# An antibody on the surface of PemK

The surface in question combines a charged loop bearing a phenylalanine with a neighbouring patch of leucine, valine and isoleucine side chains, edged by arginines. It belongs to the growth inhibitor PemK from Bacteroidota, and our binder is an antibody Fv. Every structure and every effect on binding here is a computer prediction, and none has been measured.

The target: MRGKIVLVPFPFEDFSTRKVRPALCLSEPIGKFEHVIVAFISSKISDQLEETELELNPMDNLWQKTGLITKSILKLHKMVALPKNLILRELGMFPQDKKHELDHKIKEIFGLK

The starting antibody: VH: EVQLQQSGPELVQPGASVKISCKTSGYTFTDNIMHWVKQSHGKSLEWIGGIEPSNGETSYKQSFKDKATLTVDKSSSTAYMELNSLTSEDSAVYYCATERWDYWGQGTLVTVSA VL: DILLTQSPAILSVSPGERVSFSCRASQSVDYDFHWFQQRINGSPRLLIEYIPFRKSGIPSRFSGSGSGTDFTLTINSVESEDIADYYCQQTNGIPLTFGSGTKLEIK

Co-folded model of the target and the binder:
């Protein structure tokens, strides 16, 4: 699961819409109920990226394997744990070439060295 | 296998009410929103509303708030839609459908006689 | 309400031809866009669930494309069993809405 980009339910809207959003899996399944930690990916483009954000552009060769359909922002500060069985489908993978930048941003969020 | 079995056709008088059932099997009823859809003859599909079976919460298209009432019976895994104060404009086929829209009932024809 | 405008109302094609159905949303709907087939006397059948993904069990001749507000369903080689009405749907906002449909006829 770790490194996969997936479609997940967006749980904080009106229950009847059942919107979906892409998310990056940050962990393997954890515990009896197989929870996966994910960070949400948004299609809303802002003028300035936060330190906890990373732009993903599927038109760029680097990001094509993500399976995203439009330019998006990975929001590492918007993490949730959700049961693996709520994942609707896999879109693609986070590029290995950006793994070090991803890991650095995660360490900064949690104050790790 | 997932099945949604709707009640049979209804021929009713103007001003009456009708209650359509949608009996489900093959999946966990309480984990899945049930949608209701209207299709008038020769016309497009129109979402009426949805109900969350676990807690009975409903969401309606505004035009149906005073027309339709959605309920569930968890013990029988059955969803219901009641249509009140029927007019000829309510004559249609009505469908139930699962949360992800991948399973639909066979439709229930409601005919409001003049 | 999010309006879905389908065009044209009727498509008439020969067997084996490629056909495309157009649907335009009045605002962006992200991935929350779907396509359905409805054969005569049948219930709607989900073809594309959360654009562009084809539902499991749907023949590979069907494909969905588009993003934002402009969406297309394509059948790359029409078969006689594809005679039906086709509807788009959005689930991004309440009320959930469908397009007016496009009827596919075989010449």
């Amino acid at each position: 699961m770790r490194g996969k980009i997936v479609l997940v339910p967006f749980p904080f809207e009106d229950f009847s819409t059942r919107k979906v959003r892409p998310a990056l899996c940050l962990s393997e399944p954890i515990g009896k109920f197989e929870h996966v930690i994910v960070a949400f990916i948004s299609s809303k483009i802002s003028d300035q990226l936060e330190e906890t954000e990373l732009e993903l552009n599927p038109m760029d060769n680097l990001w094509q394997k993500t399976g995203l359909i439009t330019k998006s922002i990975l929001k590492l500060h918007k993490m949730v744990a959700l049961p693996k069985n709520l994942i609707l489908r896999e879109l693609g993978m986070f590029p290995q070439d950006k793994k070090h930048e991803l890991d650095h941003k995660i360490k900064e969020i949690f104050g790790l060295k | 296998e997932v099945q949604l079995q709707q009640s049979g056709p209804e021929l009713v008088q103007p001003g009456a009410s009708v209650k359509i059932s949608c009996k489900t099997s093959g999946y966990t009823f309480t984990d899945n929103i049930m949608h209701w859809v209207k299709q008038s003859h020769g016309k497009s599909l129109e979402w009426i509303g949805g109900i969350e079976p676990s807690n009975g919460e409903t969401s309606y298209k505004q035009s149906f708030k005073d027309k339709a009432t959605l309920t569930v019976d968890k013990s029988s895994s059955t969803a219901y839609m009641e249509l009140n104060s029927l007019t000829s404009e309510d004559s249609a086929v009505y469908y139930c459908a699962t949360e992800r829209w991948d399973y639909w009932g066979q439709g229930t024809l409601v005919t409001v006689s003049a | 309400d999010i309006l879905l405008t389908q065009s044209p109302a009727i498509l008439s094609v020969s067997p084996g031809e490629r056909v495309s159905f157009s649907c335009r949303a009045s605002q962006s709907v992200d991935y929350d866009f779907h396509w359905f087939q409805q054969r005569i006397n049948g219930s709607p059948r989900l073809l594309i669930e959360y654009i562009p993904f084809r539902k499991s069990g749907i023949p590979s001749r069907f494909s969905g494309s588009g993003s934002g507000t402009d969406f297309t369903l394509t059948i790359n080689s029409v078969e006689s069993e594809d005679i039906a009405d086709y509807y788009c749907q959005q689930t991004n906002g309440i009320p959930l809405t469908f397009g007016s449909g496009t009827k596919l006829e075989i010449k």

Residues are numbered sequentially along each chain, rather than by an antibody scheme. We compare each variant with the baseline, the best design so far.

## 1. Heavy-chain Ser59His and Arg100Met

With these two substitutions, the variant ranks lower. In the baseline, heavy-chain Ser59 in CDR-H2 rests against target Phe15 and hydrogen-bonds to target Ser16, while heavy-chain Arg100 in CDR-H3 sits near the like-charged target Arg89. The variant has no reliable pose, so we cannot say what replaces those contacts.

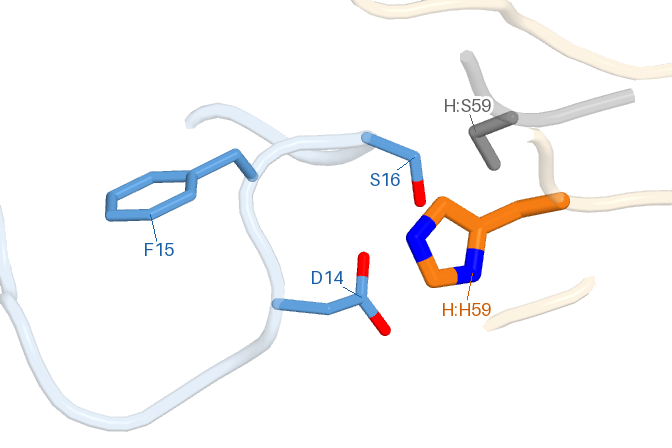
Heavy-chain Ser59His beside target Asp14, Phe15 and Ser16, with the old side chain gray, the new one orange and target residues blue. Dashes in these pictures mark polar contacts in a single prediction; the description keeps to bonds found in a majority of the models.

## 2. Heavy-chain Ser59Gln and Glu99Tyr

This pair also weakens the modelled interaction, again leaving the pose uncertain. Tyrosine cannot form the salt bridge that heavy-chain Glu99 makes with target Arg18, but either substitution could be responsible.

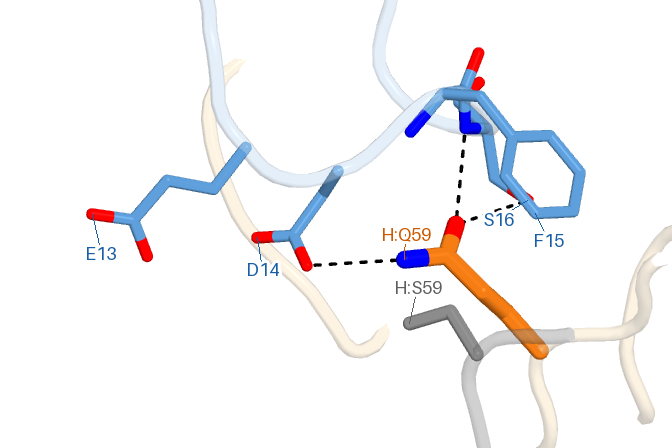
Heavy-chain Ser59Gln near target Glu13, Asp14, Phe15 and Ser16.

## 3. Light-chain Thr91Trp

This single substitution in CDR-L3 ranks higher. The threonine only grazes target Thr17 and Lys19, whereas the tryptophan lies against target Arg18, a plausible gain because aromatic rings pair well with arginine. The pose shifts too: light-chain Arg54 gains a backbone hydrogen bond to target Arg89, and light-chain Asp30 loses its links to target Arg21 and Ser43. This becomes the baseline.

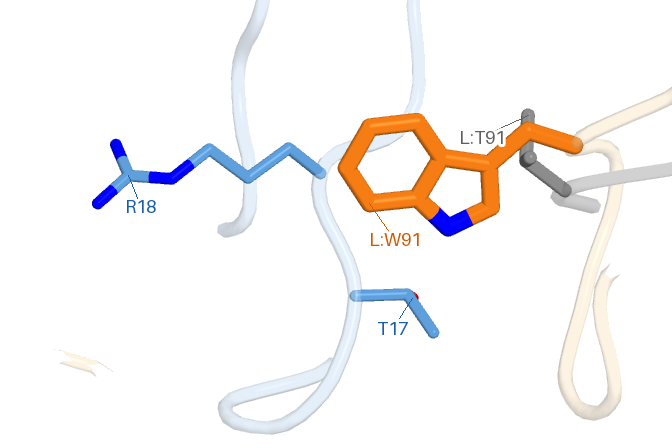
Light-chain Thr91Trp with target Thr17 and Arg18.

## 4. Light-chain Pro52Arg and Asn92Asp

The modelled interaction gets stronger. Neither original residue holds a steady contact. Now light-chain Arg52 in CDR-L2 hydrogen-bonds to the backbone of target Gly67 and Leu91, and light-chain Asp92 forms a salt bridge with target Lys19. Light-chain Asp30 also regains target Ser43. Either new side chain may be helping, and we carry both forward.

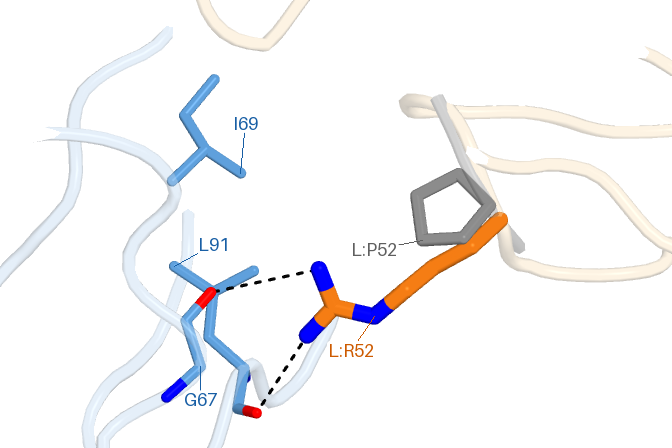
Light-chain Pro52Arg with target Gly67, Ile69 and Leu91.

## 5. Light-chain Val29Trp

Here a tryptophan in CDR-L1 ranks lower. The valine has no steady contact, and the larger ring merely brushes target Ile69, while light-chain Trp91 loses its contact with target Phe15. The bulk may disturb the loops while adding little.

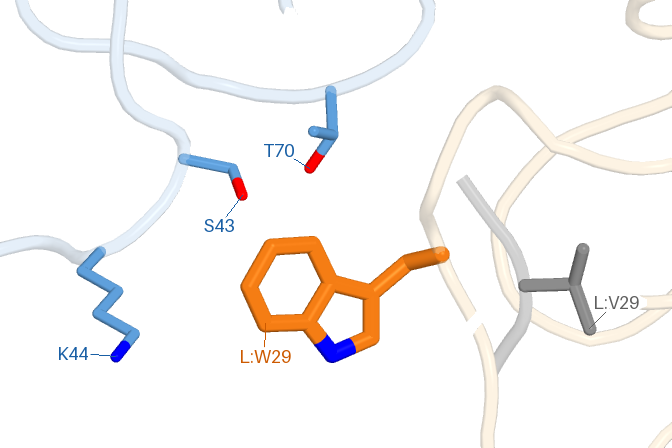
Light-chain Val29Trp near target Ser43, Lys44 and Thr70.

## 6. Heavy-chain Gly50Ile and Thr58Pro, light-chain Asp92Val

Together, these three weaken the modelled interaction. The two heavy-chain positions are marginal to the interface before and after. Valine gives up the salt bridge to target Lys19, and light-chain Arg52 loses its bond to target Gly67. Those polar losses may contribute.

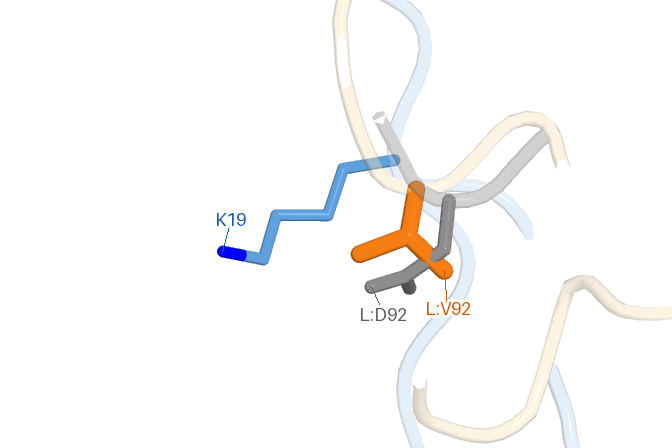
Light-chain Asp92Val beside target Lys19.

## 7. Heavy-chain Glu52Leu and Ser59Arg

The ranking stays about level, so we keep the baseline. Leucine meets target Asp14 and Arg18 where glutamate only skims target Phe15, and arginine keeps the serine's contact with that ring. Meanwhile light-chain Trp91 loses Phe15, so gains and losses may cancel.

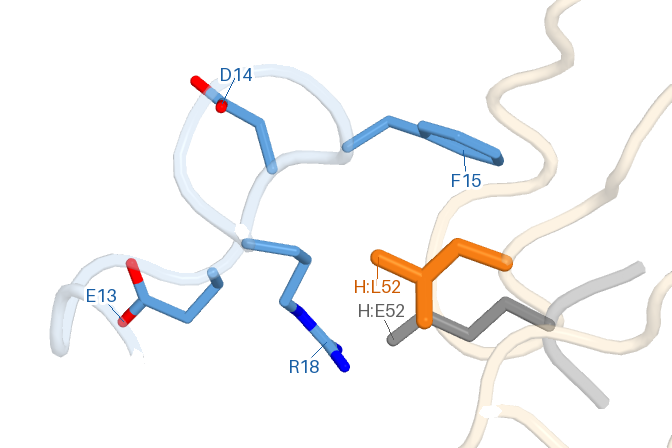
Heavy-chain Glu52Leu among target Glu13, Asp14, Phe15 and Arg18.

## 8. Light-chain Asp30His and Tyr50Ile

This variant ranks far lower. Histidine touches target Ser43 without the aspartate's hydrogen bond. In CDR-L2, the tyrosine spans target Leu7, Val20, Leu88 and Arg89, but isoleucine reaches only Leu7 and Arg89. Poorer coverage of this hydrophobic patch is a likely cost, though the two effects are not separated.

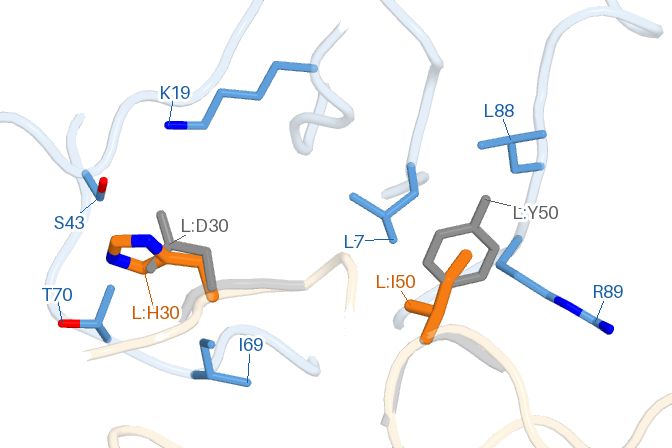
Light-chain Tyr50Ile and Asp30His with target Leu7, Lys19, Ser43, Ile69, Thr70, Leu88 and Arg89.

## 9. Heavy-chain Gly50Asp, light-chain Tyr50Val

The modelled interaction becomes much weaker. Of the tyrosine's four partners, valine retains only target Leu7. The aspartate finds no steady partner, and heavy-chain Ile33 and Ser59 both come away from target Phe15. Both hydrophobic areas thus lose cover.

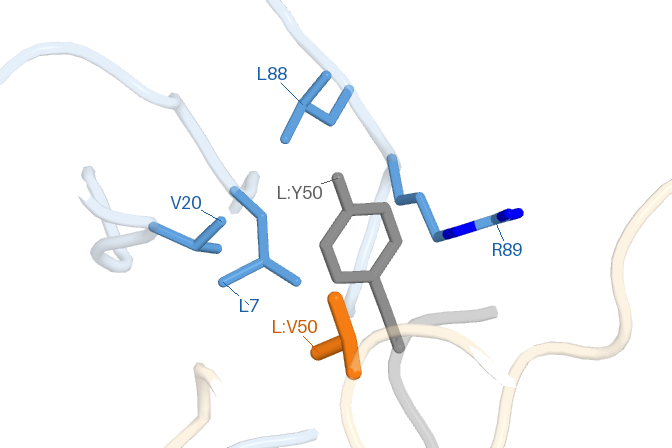
Light-chain Tyr50Val facing target Leu7, Val20, Leu88 and Arg89.

## 10. Heavy-chain Ile33Ser, light-chain Tyr50Arg

The ranking falls steeply, and no pose can be trusted. The substitutions remove a CDR-H1 isoleucine that lies on target Phe15 and put a charge where the tyrosine covers target leucines and valine. Polar replacements probably suit these spots poorly.

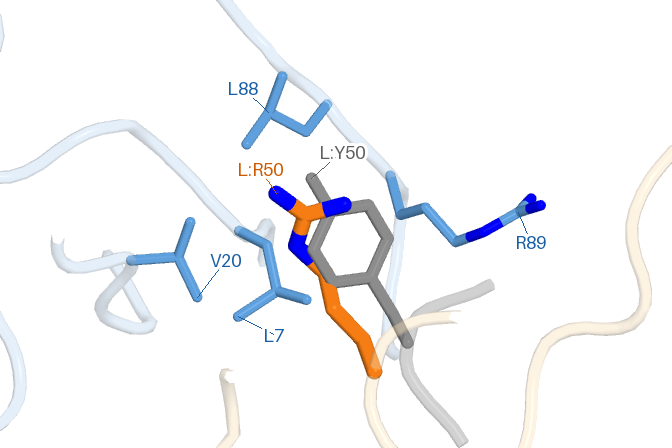
Light-chain Tyr50Arg with target Leu7, Val20, Leu88 and Arg89.

## 11. Light-chain Tyr31Trp, Arg52Tyr and Trp91Thr

This trio ranks far below the baseline. The pose shifts, and light-chain position 31 trades target Leu7, Ile69 and Leu91 for contacts around target Ser43. The new tyrosine settles on target Leu68 and Ile69, giving up the arginine's hydrogen bonds, and threonine loses the tryptophan's contact with target Phe15. Light-chain Tyr50, though unchanged, leaves target Leu7 and Leu88. The many new contacts apparently cannot repay these losses.

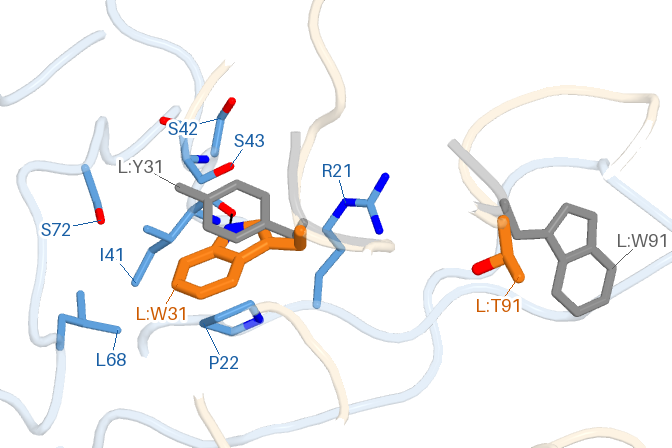
Light-chain Tyr31Trp and Trp91Thr, with the old binder laid onto the new pose, near target Arg21, Pro22, Ile41, Ser42, Ser43, Leu68 and Ser72.

## 12. Heavy-chain Ile33Pro, light-chain Asp30Asn and Asp92Ser

We get a weaker modelled interaction. Proline still meets target Phe15, but replacing the aspartates removes the hydrogen bond to target Ser43 and the salt bridge to target Lys19. Their neutral successors make only glancing contacts, which may explain the drop.

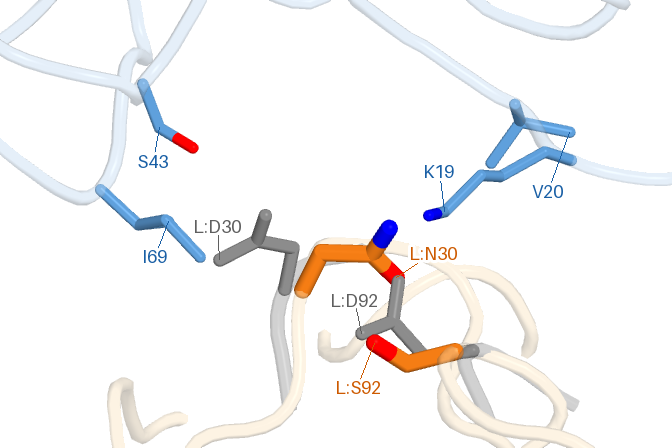
Light-chain Asp30Asn and Asp92Ser with target Lys19, Val20, Ser43 and Ile69.

## 13. Heavy-chain Gly50Lys and Arg100Glu, light-chain Asp92Asn

This combination ranks lower. Lysine adds a hydrogen bond to the backbone of target Ser16, but glutamate abandons the arginine's contact with target Leu88. Asparagine keeps only a backbone hydrogen bond to target Lys19. Losing that salt bridge again accompanies a decline, although never in isolation.

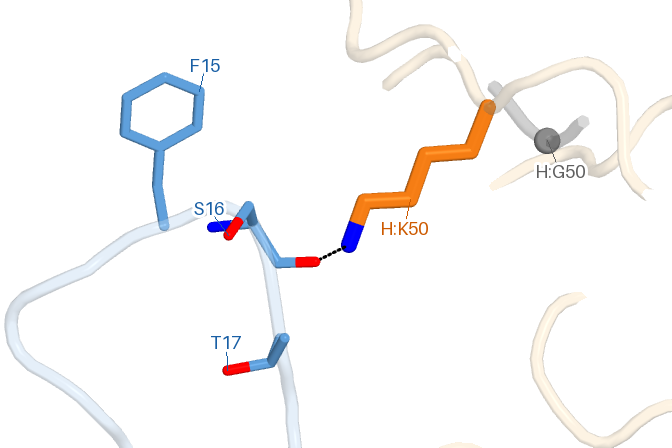
Heavy-chain Gly50Lys beside target Phe15, Ser16 and Thr17.

## 14. Heavy-chain Glu52Gln and Glu57Gln, light-chain Lys55Leu

These substitutions strengthen the modelled interaction. In the baseline, heavy-chain Glu57 sits near the negative target Asp14, and light-chain Lys55 near the positive target Arg89. Heavy-chain Gln57 now hydrogen-bonds to target Asp14, Ser16 and the backbone of Phe15, while the other two new residues make little or no contact. Relieved repulsion and new bonds plausibly outweigh the lost salt bridge between heavy-chain Glu99 and target Arg18. All three enter the baseline.

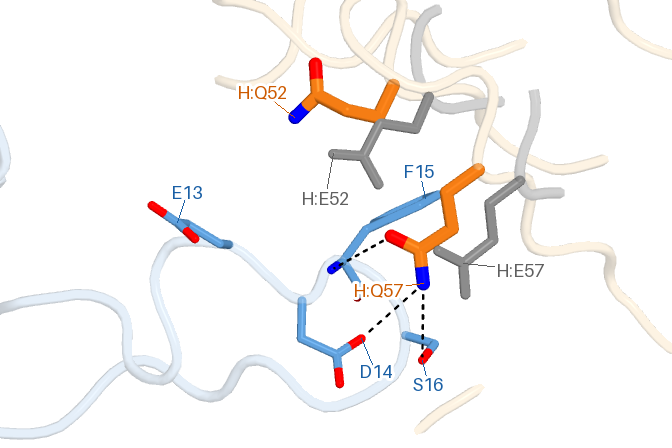
Heavy-chain Glu57Gln and Glu52Gln near target Glu13, Asp14, Phe15 and Ser16.

## 15. Heavy-chain Ile51Val

The modelled interaction is essentially unchanged. Both residues only brush target Phe15, so trimming one carbon seems to matter little. The baseline stays.

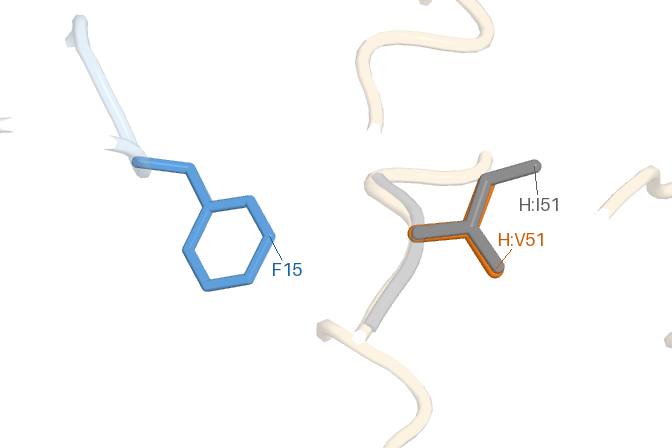
Heavy-chain Ile51Val near target Phe15.

## 16. Heavy-chain Gly50Phe and Arg100Lys, light-chain Tyr50Arg

The variant ranks much lower and has no dependable pose. It adds bulk near target Phe15, replaces an arginine that hydrogen-bonds to the backbone of target Leu88, and again swaps the tyrosine ring for a charge. We cannot apportion the effect.

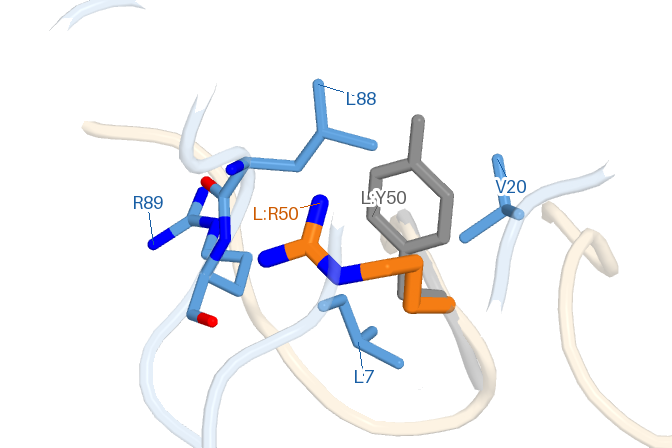
Light-chain Tyr50Arg, with the variant laid onto the earlier design's pose, near target Leu7, Val20, Leu88 and Arg89.

## 17. Heavy-chain Gly50Ala, light-chain Tyr50Thr and Ile51Thr

The modelled interaction weakens sharply. Alanine makes fuller contact with target Phe15 than glycine does. However, light-chain Thr50 keeps target Leu7 while losing Val20 and Leu88, and light-chain Thr51 loses the isoleucine's hold on target Ile69. The threonines look too small and polar for this patch.

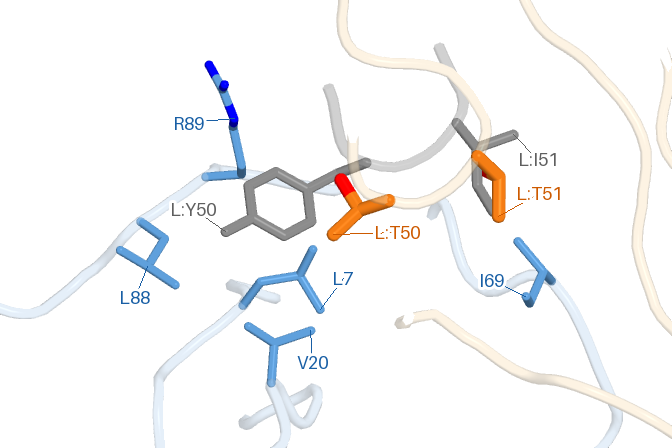
Light-chain Tyr50Thr and Ile51Thr with target Leu7, Val20, Ile69, Leu88 and Arg89.

## 18. Light-chain Tyr50Val

On its own, this substitution ranks far lower. Valine touches target Leu7 but misses Val20 and Leu88, and heavy-chain Arg100 also loses its packing against Leu88. Heavy-chain Glu99 recovers its salt bridge with target Arg18, evidently without compensating. Being hydrophobic seems insufficient here without the ring's breadth.

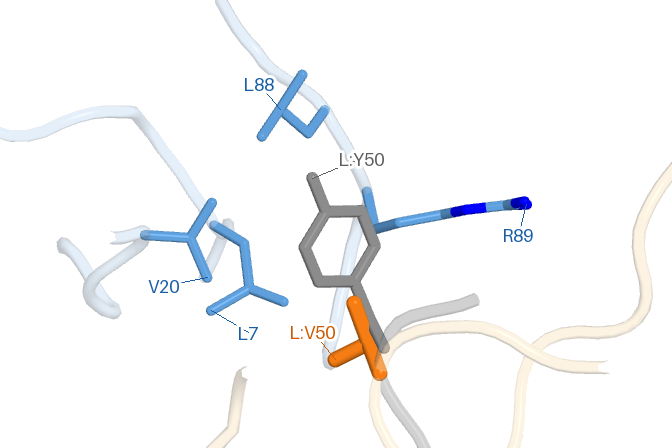
Light-chain Tyr50Val opposite target Leu7, Val20, Leu88 and Arg89.

## What the predictions favor

The best design is variant 14, which ranks far above the start and has a confidently predicted interface. It carries heavy-chain Glu52Gln and Glu57Gln, with light-chain Pro52Arg, Lys55Leu, Thr91Trp and Asn92Asp.

Its sequence: VH: EVQLQQSGPELVQPGASVKISCKTSGYTFTDNIMHWVKQSHGKSLEWIGGIQPSNGQTSYKQSFKDKATLTVDKSSSTAYMELNSLTSEDSAVYYCATERWDYWGQGTLVTVSA VL: DILLTQSPAILSVSPGERVSFSCRASQSVDYDFHWFQQRINGSPRLLIEYIRFRLSGIPSRFSGSGSGTDFTLTINSVESEDIADYYCQQWDGIPLTFGSGTKLEIK

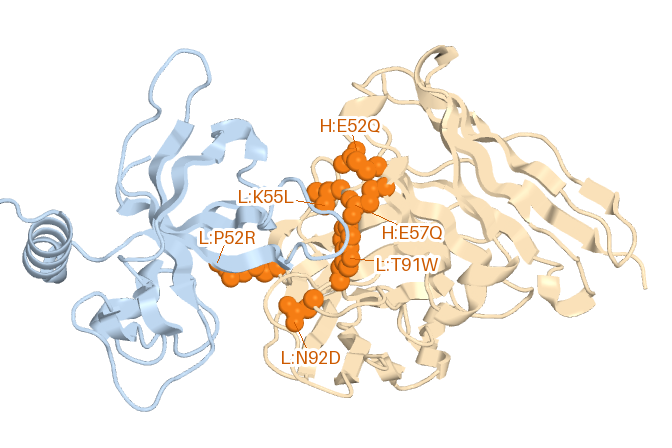
The final complex, with the target pale blue, the binder pale orange and side chains that differ from the start as orange spheres.

Above all, the predictions favor broad aromatic cover: light-chain Tyr50 over target Leu7, Val20 and Leu88, and light-chain Trp91 against target Phe15 and Arg18. Single substitutions support both. Light-chain Tyr31, Ile51 and Phe53 extend the cover toward target Ile69 and Leu91, and heavy-chain Ile33 also rests on Phe15.

Around this core, evidence from combined substitutions favors matched polar partners: an acid at light-chain 92 for target Lys19, aspartate at light-chain 30 for target Ser43, arginine at light-chain 52 for the target's backbone, and a neutral amide at heavy-chain 57 beside target Asp14.

The things to avoid are smaller or charged replacements for light-chain Tyr50, tryptophan at light-chain 29, and probably like charges at heavy-chain 57 and light-chain 55, facing target Asp14 and Arg89 respectively.